# A nanobody on the helical face of a periplasmic heavy metal sensor

The surface covered by this nanobody consisted of two helical stretches and a short adjoining loop on a periplasmic heavy metal sensor from Prevotellaceae. All structures and outcomes described here were computed, by predicting each complex and evaluating its interface, and none was measured.

Target sequence: MKKSLLTLLFAFAAISMVAHPPHKFDPEQFQAELEKFITAEVSLSQAESAAFFPVYRELRKKQRNIFKQIKHYKHVNPTDNKAAAEAIKQQDKLELEMKELLKDYHNKFMTLLPATTVFQILKAEDKFHRQLFKGKK

Starting nanobody: QLQLVESGGGLVQAGGSLRLSCTASGRYNAMGWFRQGPGKEREFVALILVSFGDTYYADSVKGRFTISRDNAKNTLYLQMNSLKSEDTAVYYCAAIRVFGAYRRRVYYWGKGTRVTVSS

Here is the predicted structure of the unmutated complex.
Amino acid sequence: MKKSLLTLLFAFAAISMVAHPPHKFDPEQFQAELEKFITAEVSLSQAESAAFFPVYRELRKKQRNIFKQIKHYKHVNPTDNKAAAEAIKQQDKLELEMKELLKDYHNKFMTLLPATTVFQILKAEDKFHRQLFKGKK
Amino acid sequence: QLQLVESGGGLVQAGGSLRLSCTASGRYNAMGWFRQGPGKEREFVALILVSFGDTYYADSVKGRFTISRDNAKNTLYLQMNSLKSEDTAVYYCAAIRVFGAYRRRVYYWGKGTRVTVSS
Repeated sequence: MKKSLLTLLFAFAAISMVAHPPHKFDPEQFQAELEKFITAEVSLSQAESAAFFPVYRELRKKQRNIFKQIKHYKHVNPTDNKAAAEAIKQQDKLELEMKELLKDYHNKFMTLLPATTVFQILKAEDKFHRQLFKGKK
Repeated sequence: QLQLVESGGGLVQAGGSLRLSCTASGRYNAMGWFRQGPGKEREFVALILVSFGDTYYADSVKGRFTISRDNAKNTLYLQMNSLKSEDTAVYYCAAIRVFGAYRRRVYYWGKGTRVTVSS
């Protein structure tokens, strides 16, 4: 269970890296590499992969959209208390929306795959992102 | 025994429409369509999560195909519009059923129905 919380935090970090590519970032190639890594790490069957990844991609799309909105509010520069309070309120609302999105999709994943397999997928995500932060693989 | 029976395949001209049906015996947690073109591997087409109602599509069919389910008839549909020659394939109904306390997954496949899109 502790790794699931860490995986969620690293999922945010991975989206941040996708949102700020240093060079010729190809989001489709990044997604393909992530899916390949998860498949191998968890030993997903063809049937499991075919059912899971379409749902996973929709989550990733929605995460990216919410993250863009969160990033927007982090870059505003309000000069009065009312504007600042509104920016804080909107950022908090979006972050809660992100957590509810993840909870909802984890339940959907468990419709398709055993919970133990979903847990391993979350650990594989975490491992993939840790390797990216270390500057290798 | 749980069974999936497809129907509605046939020959259709490019740009045309076709509706596939899959009659199911029993209750499933997820249902979907896959297809296998000549000399190709079986690929995902569309999926519905039964209790959630969510639908998902392969990029190649988004906007052209619609998956739906009639709960009263226990029938899954695939409405295929704006058909292209690359949509030619055997289309398979598929389903997932979750059993018991250990949440065992059983995957079910129909025998398939052939769709041929001519130019």

Residues are numbered sequentially along each chain, not by an antibody scheme.

In the starting model, binder Phe34, Phe44 and Tyr56 lay along the first helical stretch, between target Ala50 and Glu58. Binder Leu49, Phe52 and Asp54 met the second, around target Asn107, Lys108 and Leu112. CDR3, the nanobody's third binding loop, reached the end of that helix and the target loop at Leu113 and Pro114. Each variant made one substitution in the current lead, meaning the best design up to that point.

## CDR3 beside target Leu112

Binder Tyr107 formed a hydrogen bond to the backbone of target Leu112, and Tyr107→Phe removed its hydroxyl. The variant ranked about level with the starting design, which remained the current lead. The phenylalanine rested against target Ala47 and Ala51, and binder Phe52 picked up target Thr111, so new packing may have offset the lost bond.

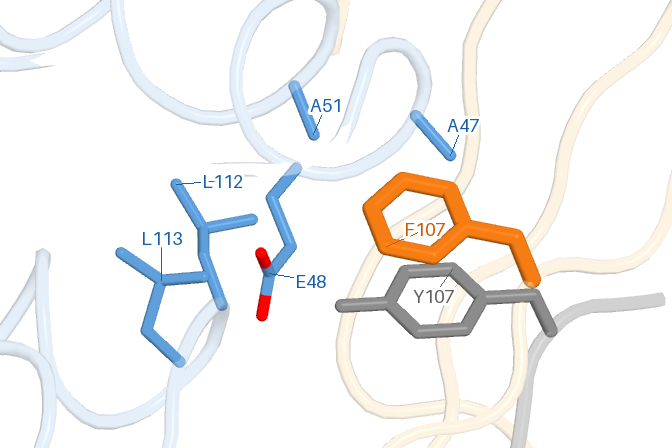
Tyr107→Phe near target Ala47, Ala51 and Leu112, with the old side chain in gray, the new one in orange and target residues in blue. Here and below, any dashes link polar atoms that lie close in one sampled model; some don't hold up in repeat predictions, and the text doesn't count them.

Ile96→Glu put a carboxylate at the base of CDR3, where isoleucine had lain against target Leu112. Predicted affinity was far lower, and isoleucine stayed. The variant could not be placed reliably on the target. A likely cause was the cost of stripping water from a charged group beside a nonpolar side chain.

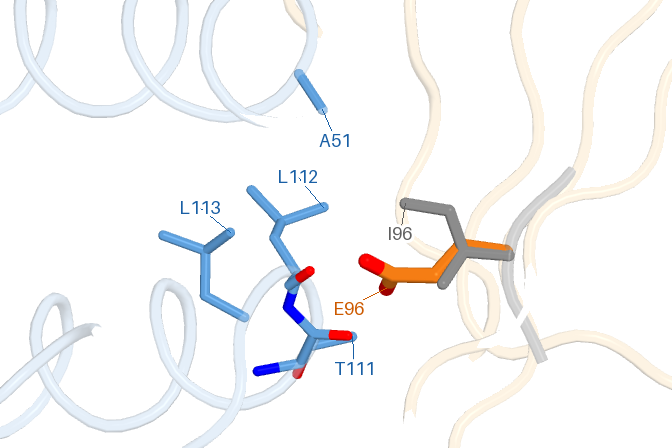
Ile96→Glu, with the variant superimposed on the earlier design's pose, near target Ala51, Thr111 and Leu112.

## The CDR2 region across the two helices

Just past CDR2, binder Tyr56 covered target Pro54, Val55 and Glu58. Tyr56→Leu exchanged its ring for a shorter, branched side chain. The modelled interaction got weaker, so the substitution was dropped. No dependable binding geometry emerged, but leucine probably could not replace the broad, flat surface of the ring.

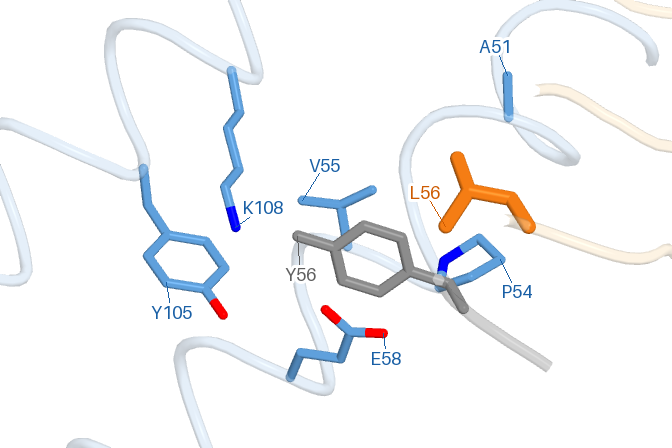
Tyr56→Leu beside target Pro54, Val55 and Glu58.

Asp54→Tyr replaced the CDR2 residue that formed a salt bridge with target Lys108. This variant ranked far lower and was set aside. Its position on the target was uncertain, and the lost charge, the added bulk or both could have been responsible.

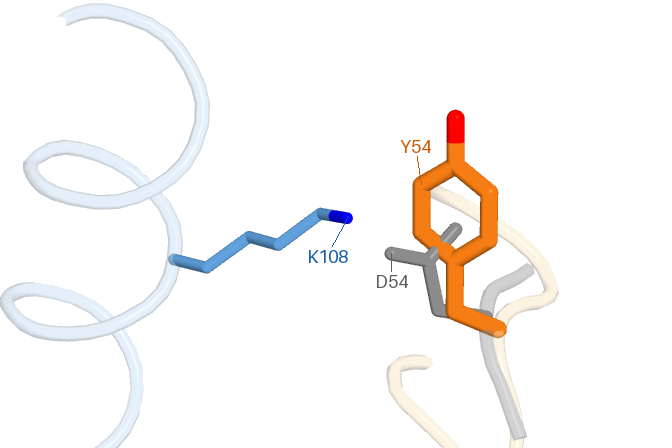
Asp54→Tyr next to target Lys108.

## CDR3 and the loop around target Pro114

Binder Gly100 had no consistent contact with the target, and Gly100→Gln gave it a long polar side chain. The variant was predicted to bind more tightly and became the current lead. Gln100 hydrogen-bonded to the backbone of target Met110, Leu113 and Ala115 and leaned on Pro114, while binder Arg105 gave up its contacts with Met110 and Leu113. Binder Asn29 and Phe52 also gained packing against target Thr111, as did binder Leu47 against Leu112. Backbone groups at the end of a helix often lack partners, so an amide that both donates and accepts hydrogen bonds plausibly suited this site.

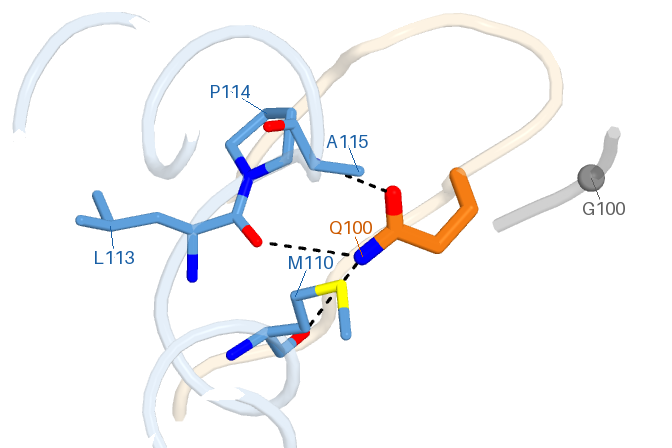
Gly100→Gln, with the old binder superimposed on the new pose, beside target Met110, Leu113, Pro114 and Ala115.

Further along CDR3, Arg103→Gly removed a side chain that had rested on target Thr116. Predicted affinity was higher, and the substitution joined Gln100 in the current lead. Gly103 only grazed target Pro114, so the contacts did not explain the gain. Glycine's backbone freedom may have let the loop settle more comfortably.

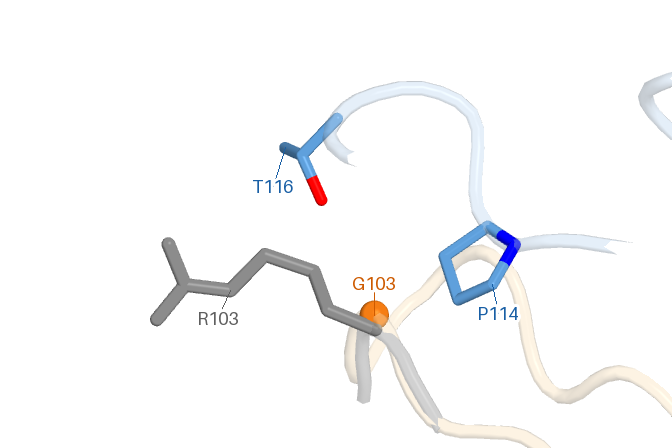
Arg103→Gly near target Pro114 and Thr116.

## The patches at target Pro54 and Pro114

Tyr56→Trp enlarged the binder ring lying over target Pro54, Val55 and Glu58. It was predicted to destabilize the complex severely, and tyrosine was retained. Tryptophan touched the same residues, which left the loss unexplained by contacts alone. The larger indole may have fitted this space poorly.

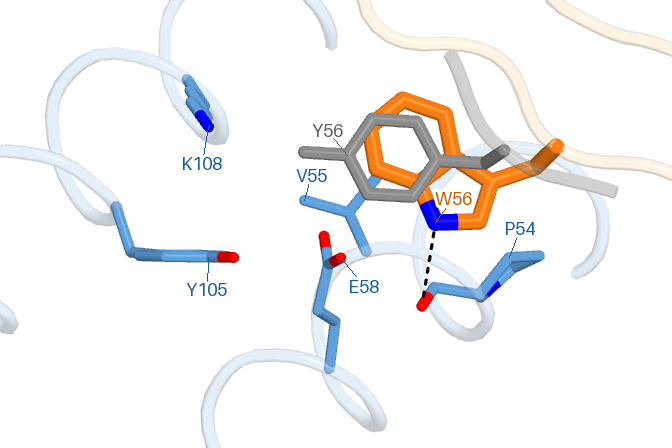
Tyr56→Trp among target Pro54, Val55, Glu58, Tyr105 and Lys108.

Binder Arg104 only brushed target Pro114, and Arg104→Phe traded its charge for an aromatic ring. The modelled interaction was essentially unchanged, and the current lead kept arginine. Phenylalanine made the same marginal contact, suggesting that neither side chain contributed much.

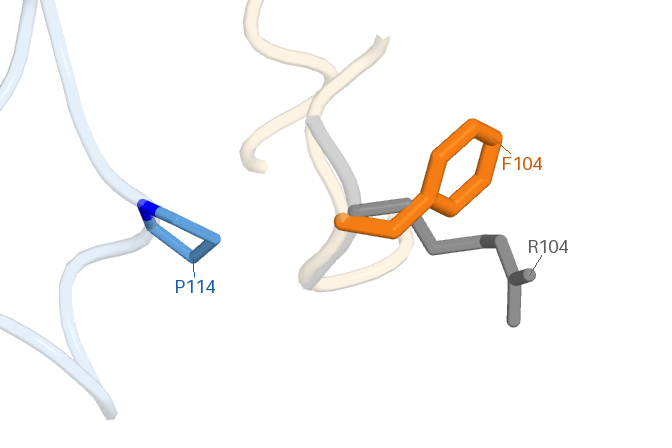
Arg104→Phe near target Pro114.

## Around target Thr111 and Leu112

In CDR1, Asn29→Asp turned the amide lying against target Thr111 into a carboxylate. The variant ranked about the same and was not carried forward. Aspartate preserved the contact, which probably depended more on size and shape than on charge.

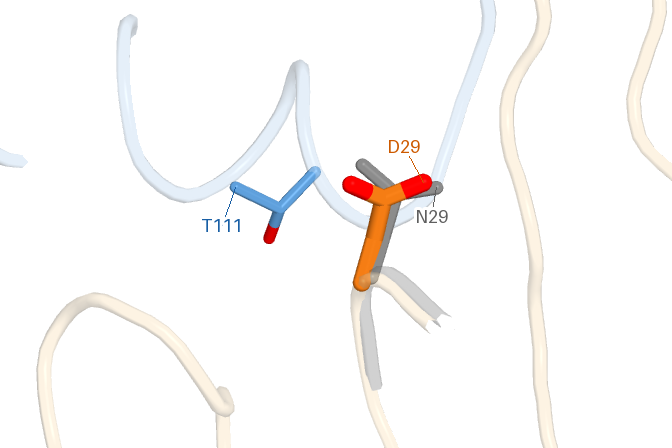
Asn29→Asp beside target Thr111.

Ile96→Leu moved the branch point of a binder side chain that pressed against target Leu112. The variant was predicted to bind more weakly, so Ile96 remained. Leucine still reached Leu112, and the contacts offered no clear cause. Together with the glutamate result, this suggested that the position needed isoleucine's shape as well as its nonpolar character.

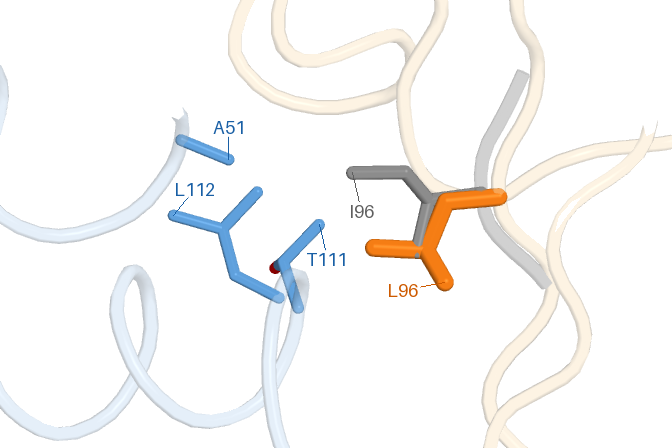
Ile96→Leu near target Ala51, Thr111 and Leu112.

## The CDR2 region from target Glu58 to Thr111

Binder Asp54 both lay against target Lys108 and paired with its charge. Asp54→Trp put a large neutral ring system in its place. The modelled interaction got much weaker, and aspartate stayed. As with tyrosine here, no reliable arrangement of the complex was found, consistent with there being little room for an aromatic residue.

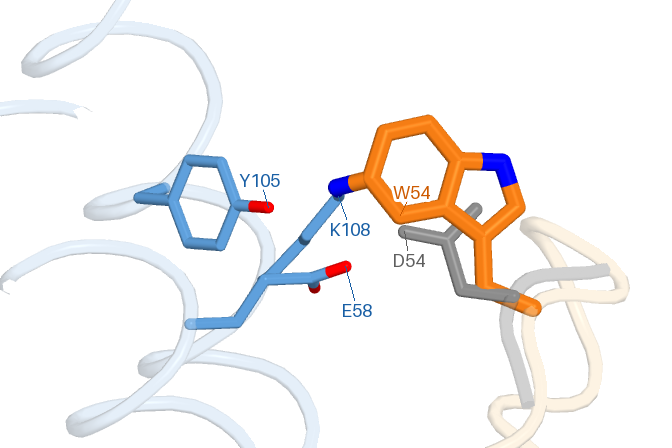
Asp54→Trp near target Glu58, Tyr105 and Lys108.

Tyr56→Phe took only the hydroxyl from the binder ring covering target Pro54, Val55 and Glu58. Predicted affinity hardly moved, leaving the current lead as it was. Phenylalanine kept the same packing. Set beside leucine and tryptophan, it implied that the six-membered ring mattered and the hydroxyl was dispensable.

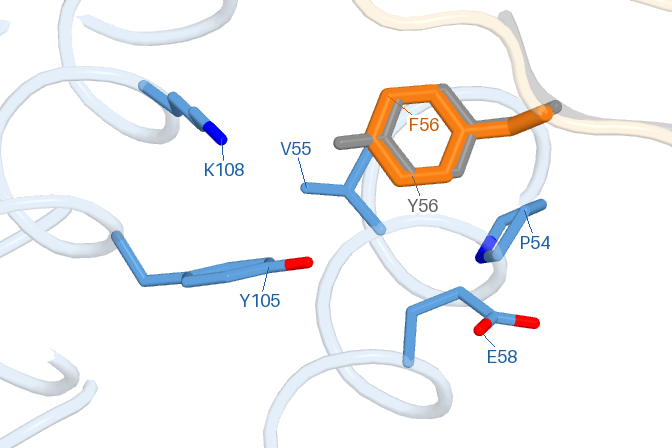
Tyr56→Phe over target Pro54, Val55 and Glu58.

Ser51→Asn lengthened a CDR2 residue that made only glancing contact with target Thr111. The ranking was about the same, and serine was kept. Asparagine found no steady partner, so this position probably lay at the margin of the interface.

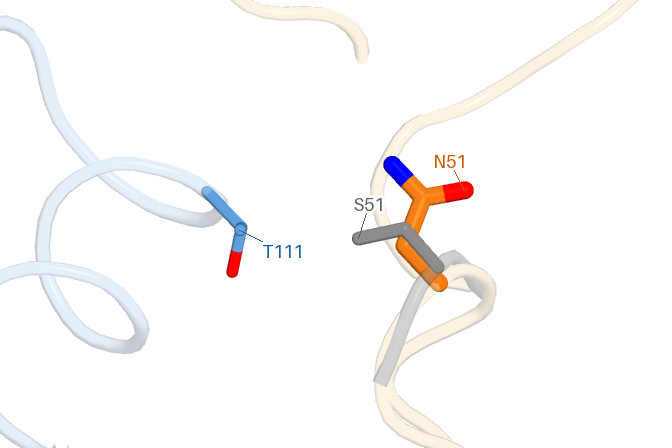
Ser51→Asn near target Thr111.

Asp54→Asn neutralized the binder residue that touched target Lys108 and formed a salt bridge with it, while preserving its size. The variant was predicted to bind about as tightly as the current lead and did not replace it. Asn54 still lay against Lys108 without the salt bridge. Meanwhile, binder Tyr56 gained a hydrogen bond to target Glu58, and binder Leu47 met target Ala51. These additions may have compensated, but bulk now seemed a better explanation than lost charge for the tyrosine and tryptophan results at position 54.

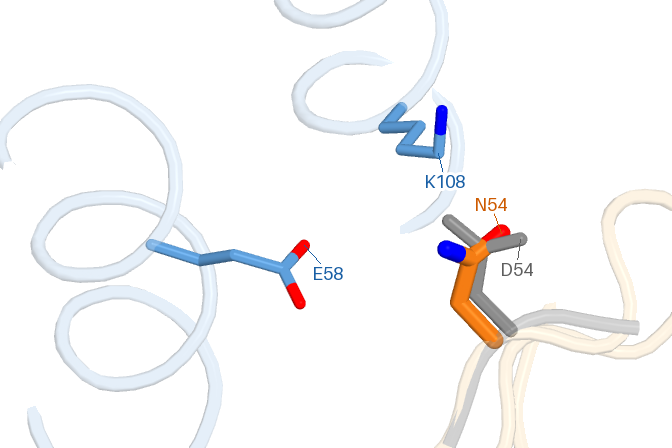
Asp54→Asn beside target Glu58 and Lys108.

## CDR3 on the side of target Glu48

In the current lead, binder Arg105 lay against target Glu48 and Pro114 and formed a salt bridge with the glutamate. Arg105→Thr made it short and neutral. The substitution was predicted to stabilize the complex and was carried forward with Gln100 and Gly103. Thr105 only skimmed target Leu112, Leu113 and Pro114, so direct contacts did not account for the improvement. With Gln100 occupying the backbone sites that arginine once used, the long side chain may have cost more to accommodate than its salt bridge returned.

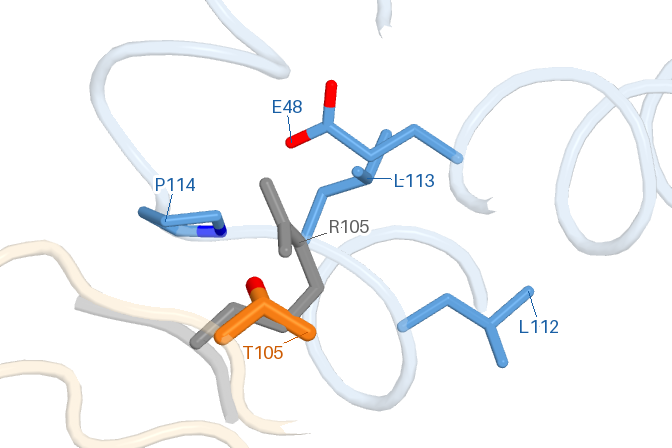
Arg105→Thr near target Glu48, Leu112, Leu113 and Pro114.

Tyr102→Leu replaced a CDR3 ring that had no lasting contact with the target. Predicted affinity stayed about level, and tyrosine remained. Leucine did not engage the target either, which probably explained the indifference.

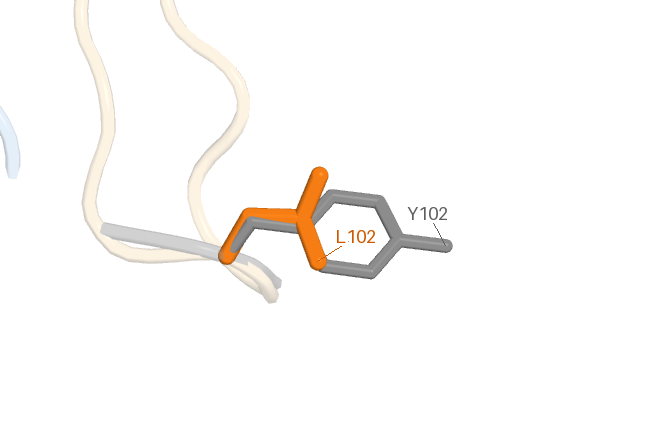
Tyr102→Leu, with no target residue close enough to be drawn.

## Packing along the helical face

Tyr56→Trp was made again, now alongside Thr105, with the binder's tyrosine still covering target Pro54, Val55 and Glu58. The variant ranked far below the current lead and was discarded. This time the indole lost Pro54, kept Val55 and Glu58, and reached target Tyr105 and Lys108. Tryptophan thus fared badly with either set of contacts, supporting the inference that its size or shape did not suit the site.

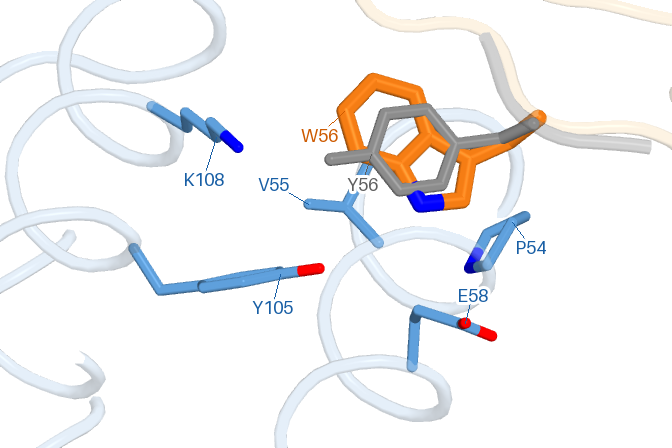
Tyr56→Trp with target Pro54, Val55, Glu58, Tyr105 and Lys108.

In CDR3, Val98 sat against target Leu112 and Leu113, and Val98→Leu extended it by one carbon. The modelled interaction weakened, so valine was kept. Leucine left Leu112 and touched target Thr111, Leu113 and Pro114. Elsewhere, binder Asn29 lost target Thr111, binder Leu47 lost target Leu112, and binder Glu41 lost its hydrogen bond to target Gln46. Binder Lys62 also came near the like-charged target Lys61. Such scattered changes suggested that the longer side chain had nudged the whole nanobody out of position.

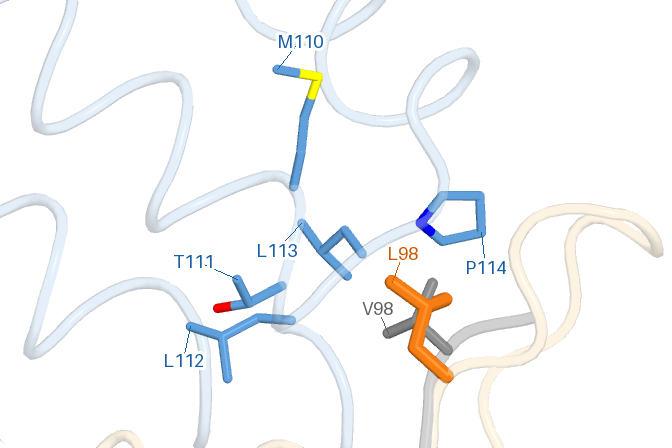
Val98→Leu beside target Thr111, Leu112, Leu113 and Pro114.

## The interface as a whole

The highest-ranked design combined Gly100→Gln, Arg103→Gly and Arg105→Thr. It ranked far higher than the starting nanobody, and its interface was predicted with moderate confidence.

Final nanobody: QLQLVESGGGLVQAGGSLRLSCTASGRYNAMGWFRQGPGKEREFVALILVSFGDTYYADSVKGRFTISRDNAKNTLYLQMNSLKSEDTAVYYCAAIRVFQAYGRTVYYWGKGTRVTVSS

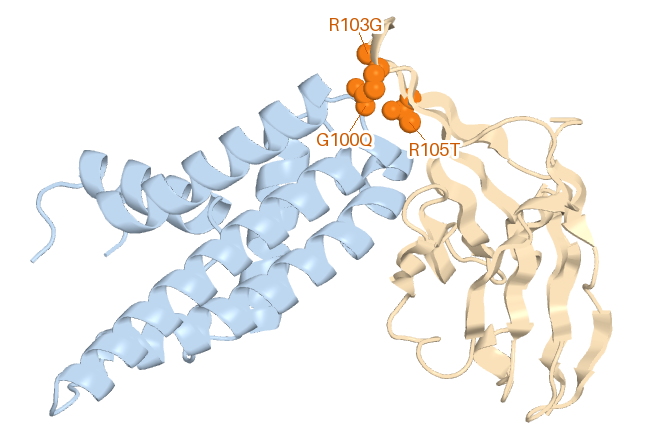
The whole final complex, with the target in pale blue, the binder in pale orange and the side chains that differ from the start as orange spheres.

Against this target, the predictions favored closely fitted nonpolar packing around target Leu112, supplied by binder Leu47, Leu49 and Val98, with Phe52 on the same helix and Phe34 and Phe44 on the other. They preferred the β-branched Ile96 and Val98 to leucine, and strongly disfavored glutamate at 96. Over target Pro54, Val55 and Glu58, they favored tyrosine or phenylalanine at binder position 56, with leucine worse and tryptophan much worse. Beside target Lys108, they favored a small polar residue at position 54, either aspartate or asparagine, over bulky aromatics.

At the target backbone from Met110 to Ala115, the predictions favored a hydrogen-bonding glutamine at binder position 100 and, with it in place, small neutral residues over arginine at 103 and 105. Binder positions 29, 51, 102, 104 and 107 each tolerated the one alternative tried. The clearest things to avoid, according to the models, were extra bulk at closely fitted positions and a negative charge against the nonpolar patch.